The target was a bacterial DUF433 domain-containing protein, or possibly one domain of it. Its site combined helices and loops, offering nonpolar and aromatic side chains alongside backbone groups available for hydrogen bonding.

Target sequence: MPDRTPLDRIEKALPDLSPGEKANLLQKVARELAGALPGIDVDADVCGGEACIARTRMPVWLLVRARQLGASEATLLQAYPMLRAEDLVNAWAYAQLHATEIEQLINAHEAA

The starting design was an 80-residue helical minibinder: MTPEEIVERLLNNLPPSKEAVREAVEESYRIARGLGPDAPGEVLALIWNRLMATGDRLIQRVAITFALKHIEGVLEREAQ

Predicted complex (target, then binder):
């Protein structure tokens, strides 16, 4: 089977990495994915460590919950005047990659 | 009462508990809805501006609670 993609090459190299090297790789991937999700901030000082749209402090979980309640993207943009369409794109991308985190935040809000 | 007055009344009398915040937000939402179809969004924007200016955690709780109440009301009207 040819090693034609970078992912294939990384997968073949993984067994040769030390535990420390694997930890470093995981951290680099996490940093790059965070940097690849523009407009989302996960800063303890901004939203208590919850993921939010950096410009607005709007929590991602709140937007996901509104969608669960039936809101269309058009409805969200009309109801929430601080939002732009690109904010929703960024929020959905984050939620797709962090589904368990977002579900836990929604559940915590409802329990409290 | 104007949207600005609703916001000042709400934010100057912030209750400390989540249940009291929910009740205060529901009352403020009802008053805003009585002003016209655009007023709840105007009130939300004003609350959110205050949150952005201060970073206050109680105002943040109010803002999030109002945002959720507002979208529920919008969806309720769309269903009619």
């Amino acid at each position: 089977m040819p090693d034609r993609t970078p992912l294939d090459r990384i997968e073949k190299a993984l067994p040769d990495l030390s535990p420390g090297e694997k930890a470093n790789l995981l951290q680099k991937v996490a940093r790059e994915l965070a940097g690849a999700l523009p407009g989302i901030d996960v800063d303890a000082d901004v939203c208590g460590g919850e993921a939010c749209i950096a410009r607005t402090r709007m929590p991602v979980w709140l937007l996901v919950r509104a969608r669960q309640l039936g809101a269309s993207e058009a409805t969200l943009l009309q109801a929430y005047p601080m939002l732009r369409a690109e904010d929703l794109v960024n929020a959905w991308a984050y939620a797709q990659l962090h589904a368990t985190e977002i579900e836990q935040l929604i559940n915590a809000h409802e329990a409290a | 009462m104007t949207p600005e007055e609703i916001v000042e009344r709400l934010l100057n009398n912030l209750p400390p508990s989540k249940e009291a915040v929910r009740e205060a937000v529901e009352e403020s939402y009802r008053i805003a809805r009585g002003l016209g179809p655009d007023a709840p969004g105007e009130v939300l924007a004003l609350i959110w501006n205050r949150l952005m200016a201060t970073g206050d955690r109680l105002i943040q709780r109010v803002a999030i609670t109002f945002a959720l109440k507002h979208i529920e009301g919008v969806l309720e009207r769309e269903a009619q």

All structures and binding outcomes here were computed, and none was measured experimentally. Each candidate was compared with the reference, meaning the best design up to that point.

The first candidate was Lys18Leu + His70Ser. Binder Lys18, in helix 2, had touched target Ala112, while His70, in helix 4, had hydrogen-bonded to the backbone of target Ala79. This variant was predicted to lose much of its affinity, and no reliable complex emerged. Serine may have been too short to keep the hydrogen bond, though either replacement could have been responsible.

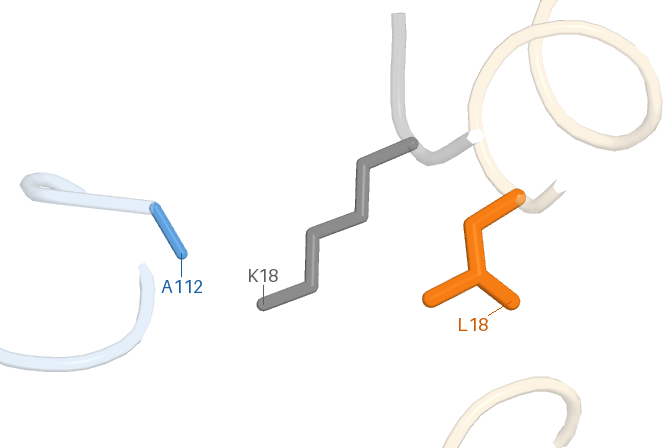
Lys18Leu overlaid on the reference pose near target Ala112, with the old side chain gray, the new one orange and the target blue. Dashes in these pictures mark polar contacts in a single prediction; the discussion ignores those that don't recur across predictions.

The binder was next altered by Lys69Arg, at a helix 4 position without lasting target contact. Its predicted grip tightened, and this became the reference. Arginine kept the positive charge and found no steady partner either, so the contacts did not explain the gain.

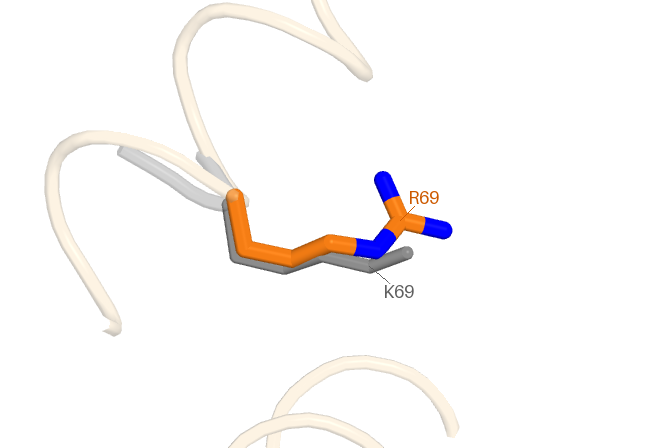
Lys69Arg, with no target residue close enough to draw.

Leu68Trp + His70Trp changed two helix 4 residues: the leucine lying against target Trp61 and Leu62, and the histidine bonded to target Ala79. The variant showed greatly reduced binding in the prediction and could not be placed with confidence. Two bulky indole rings may have been more than this face could accommodate.

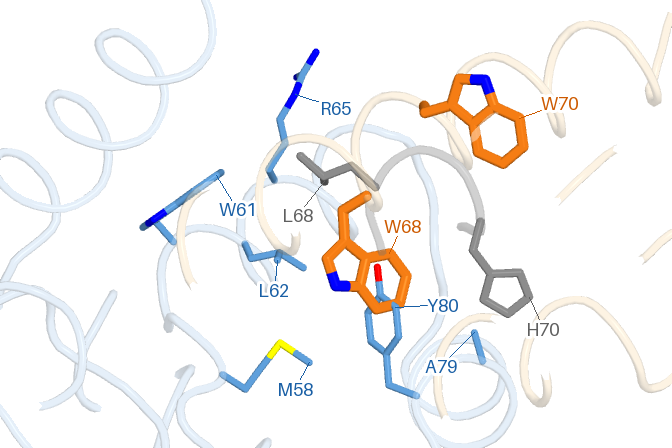
Leu68Trp + His70Trp on the reference pose, with target Trp61, Leu62, Arg65, Ala79 and Tyr80.

Ile71Val shortened a helix 4 side chain nestled among target Ala66, Ala71 and Leu76. The replacement sharply weakened predicted affinity, leaving no dependable binding mode. Valine is also β-branched and only one carbon smaller, which suggested that this nonpolar patch needed to be filled closely.

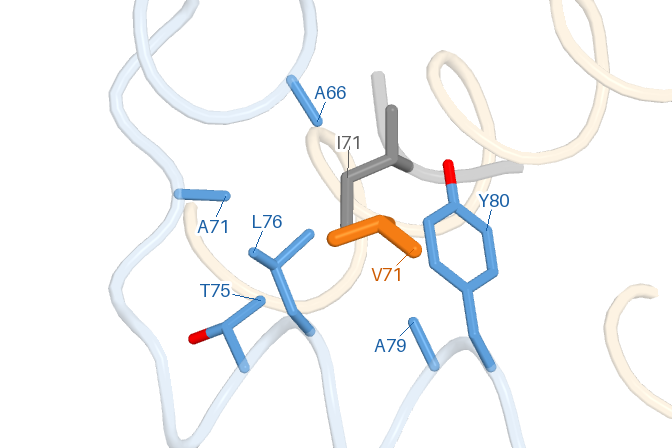
Ile71Val on the reference pose, among target Ala66, Ala71 and Leu76.

Gly41Asn + Trp48Val lay in helix 3. Gly41 had grazed target Pro81, while Trp48 had rested on target Met58 and Met82 and hydrogen-bonded to the Thr56 backbone. Taken as a pair, these replacements were expected to make binding far weaker than in the reference. No convincing complex formed. Valine has neither the indole's broad surface nor its NH donor, a plausible cause, although Asn41 may have contributed.

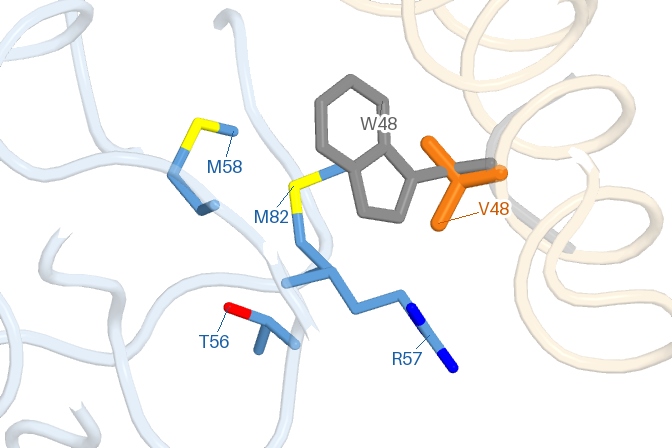
Trp48Val on the reference pose, with target Thr56, Arg57, Met58 and Met82.

Leu44Phe enlarged a helix 3 residue that had leaned on target Tyr80. This variant lost a great deal of predicted affinity, and its placement was uncertain. The rigid ring may have been hard to fit into the interface as it was then arranged.

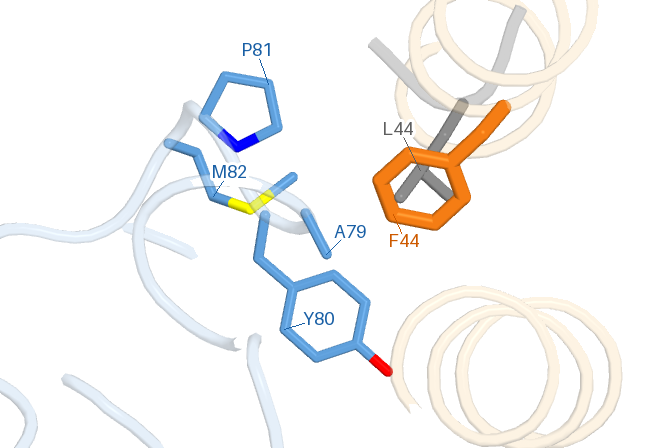
Leu44Phe on the reference pose, beside target Tyr80 and Met82.

The binder was then altered by Ile64Thr, where helix 4 met target Pro59, Trp61 and Leu62. Its modelled grip tightened, and the replacement joined Lys69Arg in the reference. Threonine kept the same partners, while binder Trp48 gained contacts with target Arg57, Pro59 and Leu62. Binder Lys18 and Met52 let go of target Ala112 and Thr56, respectively. The smaller, still β-branched side chain perhaps allowed the helices to settle differently around the tryptophan.

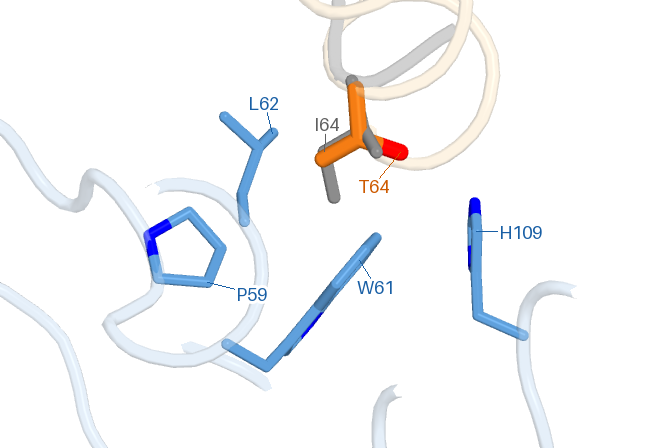
Ile64Thr with target Pro59, Trp61, Leu62 and His109.

Gly41Phe + Arg57His affected two marginal contacts: binder Gly41 had brushed target Ala79 and Pro81, and binder Arg57, in helix 4, had just reached target Glu50. The variant showed much poorer computed binding, with no trustworthy pose. Crowding by phenylalanine or loss of a positive charge near the glutamate could have accounted for it.

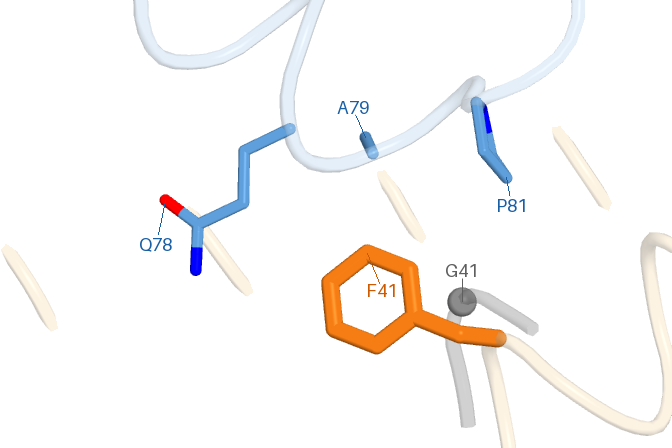
Gly41Phe with target Gln78, Ala79 and Pro81.

Leu44Phe returned on the reference containing Thr64, where the leucine still touched target Tyr80. This time the variant roughly kept its predicted affinity, and it was not carried forward. Phe44 reached target Met58, Tyr80 and Met82, and binder Ile71 added contacts with target Thr75 and Tyr80. Thr64 had apparently made the ring tolerable, but extra contacts did not automatically mean a better design.

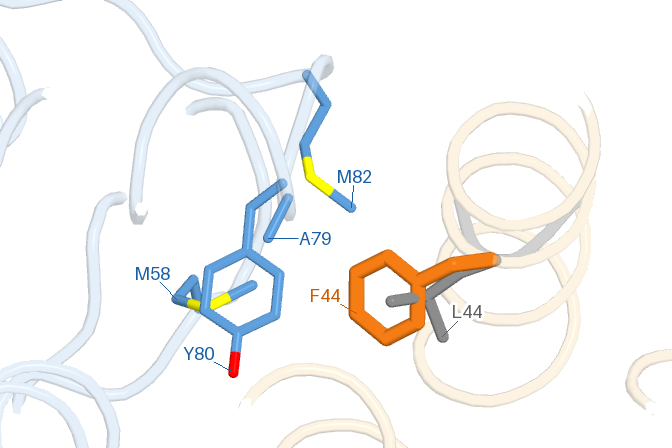
Leu44Phe with target Met58, Ala79, Tyr80 and Met82.

Ile6Phe changed a helix 1 residue with no persistent target contact. Taken alone, this variant was expected to bind far less tightly than the reference, and it lacked a clear docking arrangement. Interface contacts offered no explanation, though the ring might have disturbed the binder's own packing.

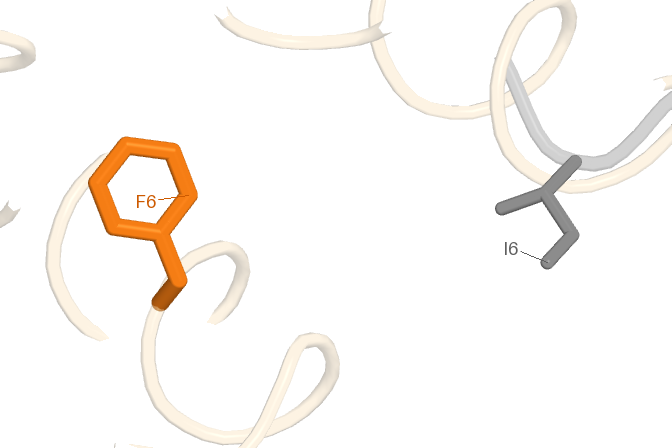
Ile6Phe on the reference pose, with no target residue nearby.

Ala67Lys replaced a small helix 4 residue that sat against target Leu62 and Tyr80 and hydrogen-bonded to that tyrosine through its own backbone. The variant suffered a large loss of predicted affinity and could not be reliably positioned. A long, charged side chain probably suited this close, largely nonpolar spot poorly.

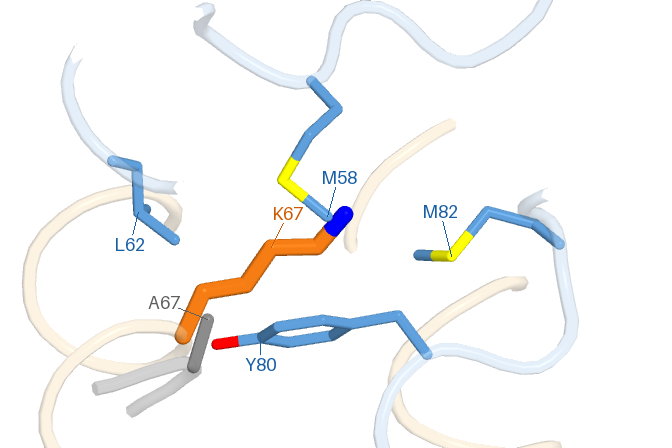
Ala67Lys with target Met58, Leu62, Tyr80 and Met82.

The binder was altered by Glu42Trp + Ala67Met, changing the same alanine and a helix 3 glutamate that had skimmed target Pro81. Its predicted grip loosened greatly, with no credible complex. Since methionine is uncharged, size looked like the common problem at position 67, although the effect of Trp42 could not be separated.

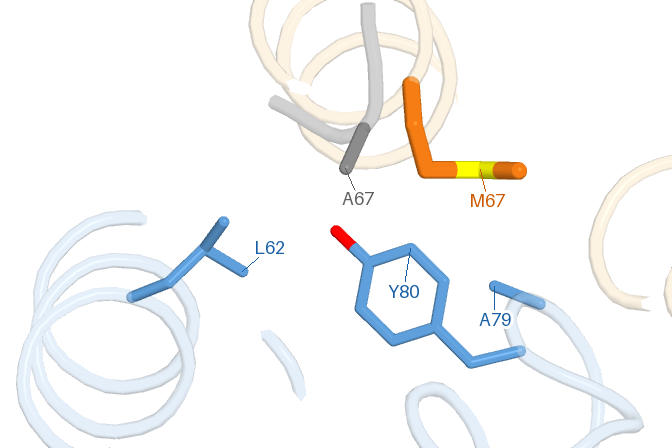
Ala67Met on the reference pose, with target Leu62, Ala79 and Tyr80.

His70Tyr exchanged the histidine that bonded to the target's Ala79 backbone and touched both Ala79 and Tyr80. The variant showed severely reduced binding in the model, and its pose was unresolved. This single replacement implicated position 70 directly: tyrosine probably could not put a donor where the compact imidazole had held one.

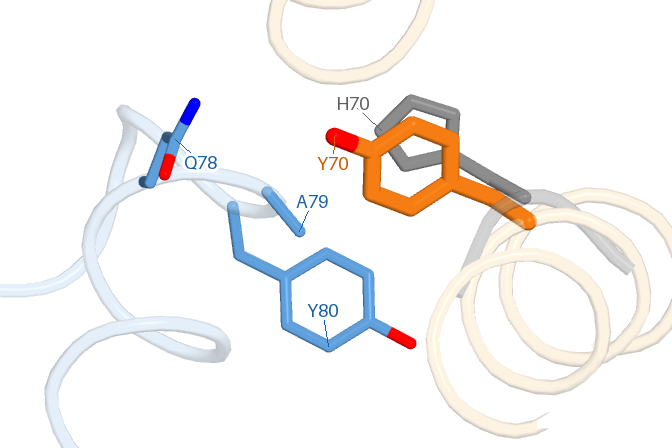
His70Tyr on the reference pose, with target Gln78, Ala79 and Tyr80.

Leu44Phe + Leu51Tyr changed two helix 3 leucines, the first touching target Tyr80 and the second lacking a regular target partner. The pair improved predicted affinity and entered the reference. Phe44 lay against target Tyr80 and Met82, while Tyr51 rested on target Arg57 and hydrogen-bonded to its backbone. Because Leu44Phe alone had been neutral on this background, the gain likely came from tyrosine's reach and hydroxyl, at least with Phe44 present.

Elsewhere, binder Lys18 gained a hydrogen bond to the target's Ala108 backbone, and binder Met52 and Ile71 picked up target Thr56 and Thr75, respectively. In exchange, binder Trp48 left target Arg57, and binder Gln60 and Arg61 lost their respective hydrogen bonds to target Val46 and His109.

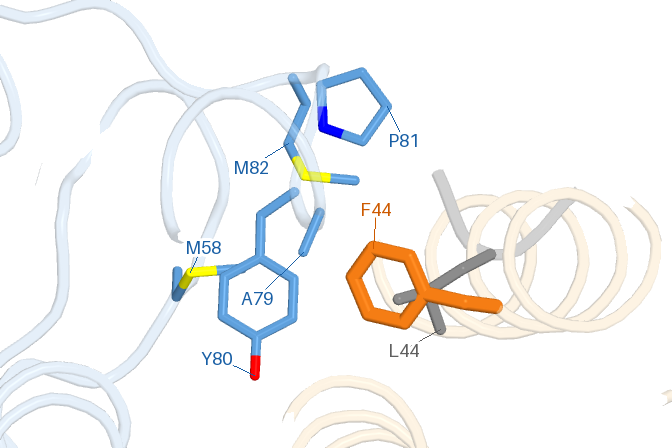
Leu44Phe in the paired variant, with target Met58, Tyr80, Pro81 and Met82.

Thr54Asp changed a helix 3 residue in faint contact with target Arg57. On its own, the replacement was expected to leave binding far weaker than in the reference. No reliable pose appeared, despite the prospect of a salt bridge. Aspartate's low helix propensity or the cost of desolvating its charge may have outweighed any attraction.

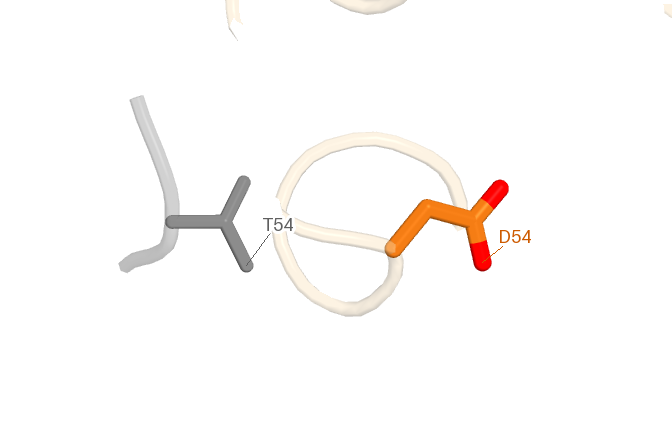
Thr54Asp on the reference pose, with no target residue within drawing range.

Thr64Gly + Ile71Asn replaced the threonine touching target Pro59 and Trp61 and the isoleucine touching target Ala71, Thr75 and Tyr80. The variant was predicted to lose affinity heavily and had no well-defined placement. Glycine removed a side chain and may have loosened helix 4, while asparagine made a nonpolar contact polar. Either could have sufficed.

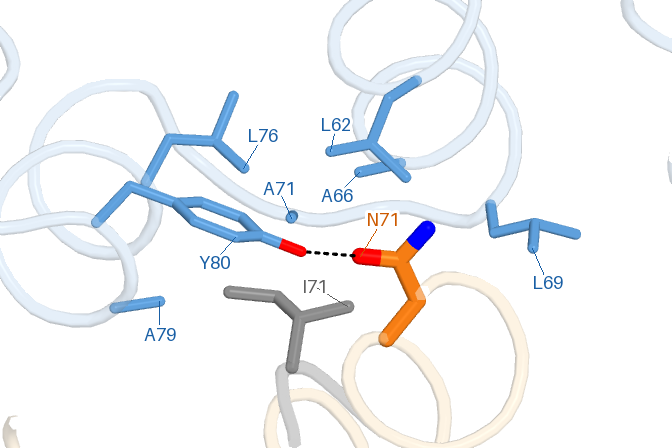
Ile71Asn with target Ala66, Ala71, Leu76 and Tyr80.

The best design overall carried Leu44Phe + Leu51Tyr + Ile64Thr + Lys69Arg. It was predicted to bind far better than the start, with a confidently modelled interface.

Its sequence: MTPEEIVERLLNNLPPSKEAVREAVEESYRIARGLGPDAPGEVFALIWNRYMATGDRLIQRVATTFALRHIEGVLEREAQ

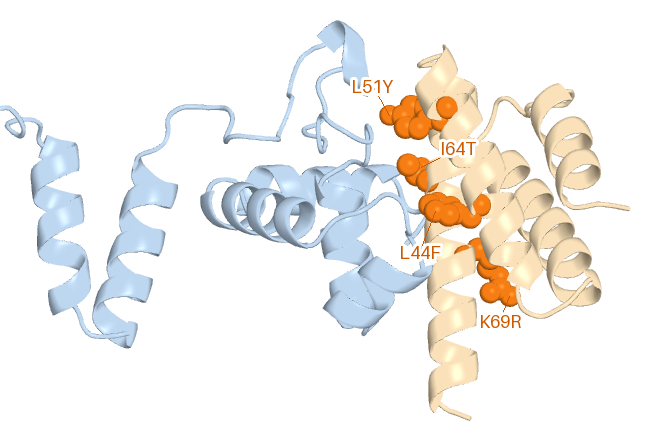
The whole final complex, with the target pale blue, the binder pale orange and side chains differing from the start as orange spheres.

For this target, the predictions favored aromatic residues on binder helix 3 that combined packing with hydrogen bonds to the target's backbone: Trp48 to Thr56, and Tyr51 to Arg57. Binder position 44 suited a hydrophobic residue against target Tyr80, with phenylalanine tolerated only once Thr64 was present.

On binder helix 4, they favored a compact threonine at 64, a small alanine at 67, a hydrogen-bonding histidine at 70 and the full bulk of isoleucine at 71. Binder Leu68 and Leu75 extended the nonpolar face and Glu78 bonded to target Thr75, though none was changed alone. Arginine was preferred at binder position 69 for no evident reason. The predictions argued against enlarging Ala67, shortening Ile71, replacing His70, or introducing Asp54 or Phe6. On the weaker evidence of paired replacements, they also discouraged adding bulk at Gly41 or giving up Trp48.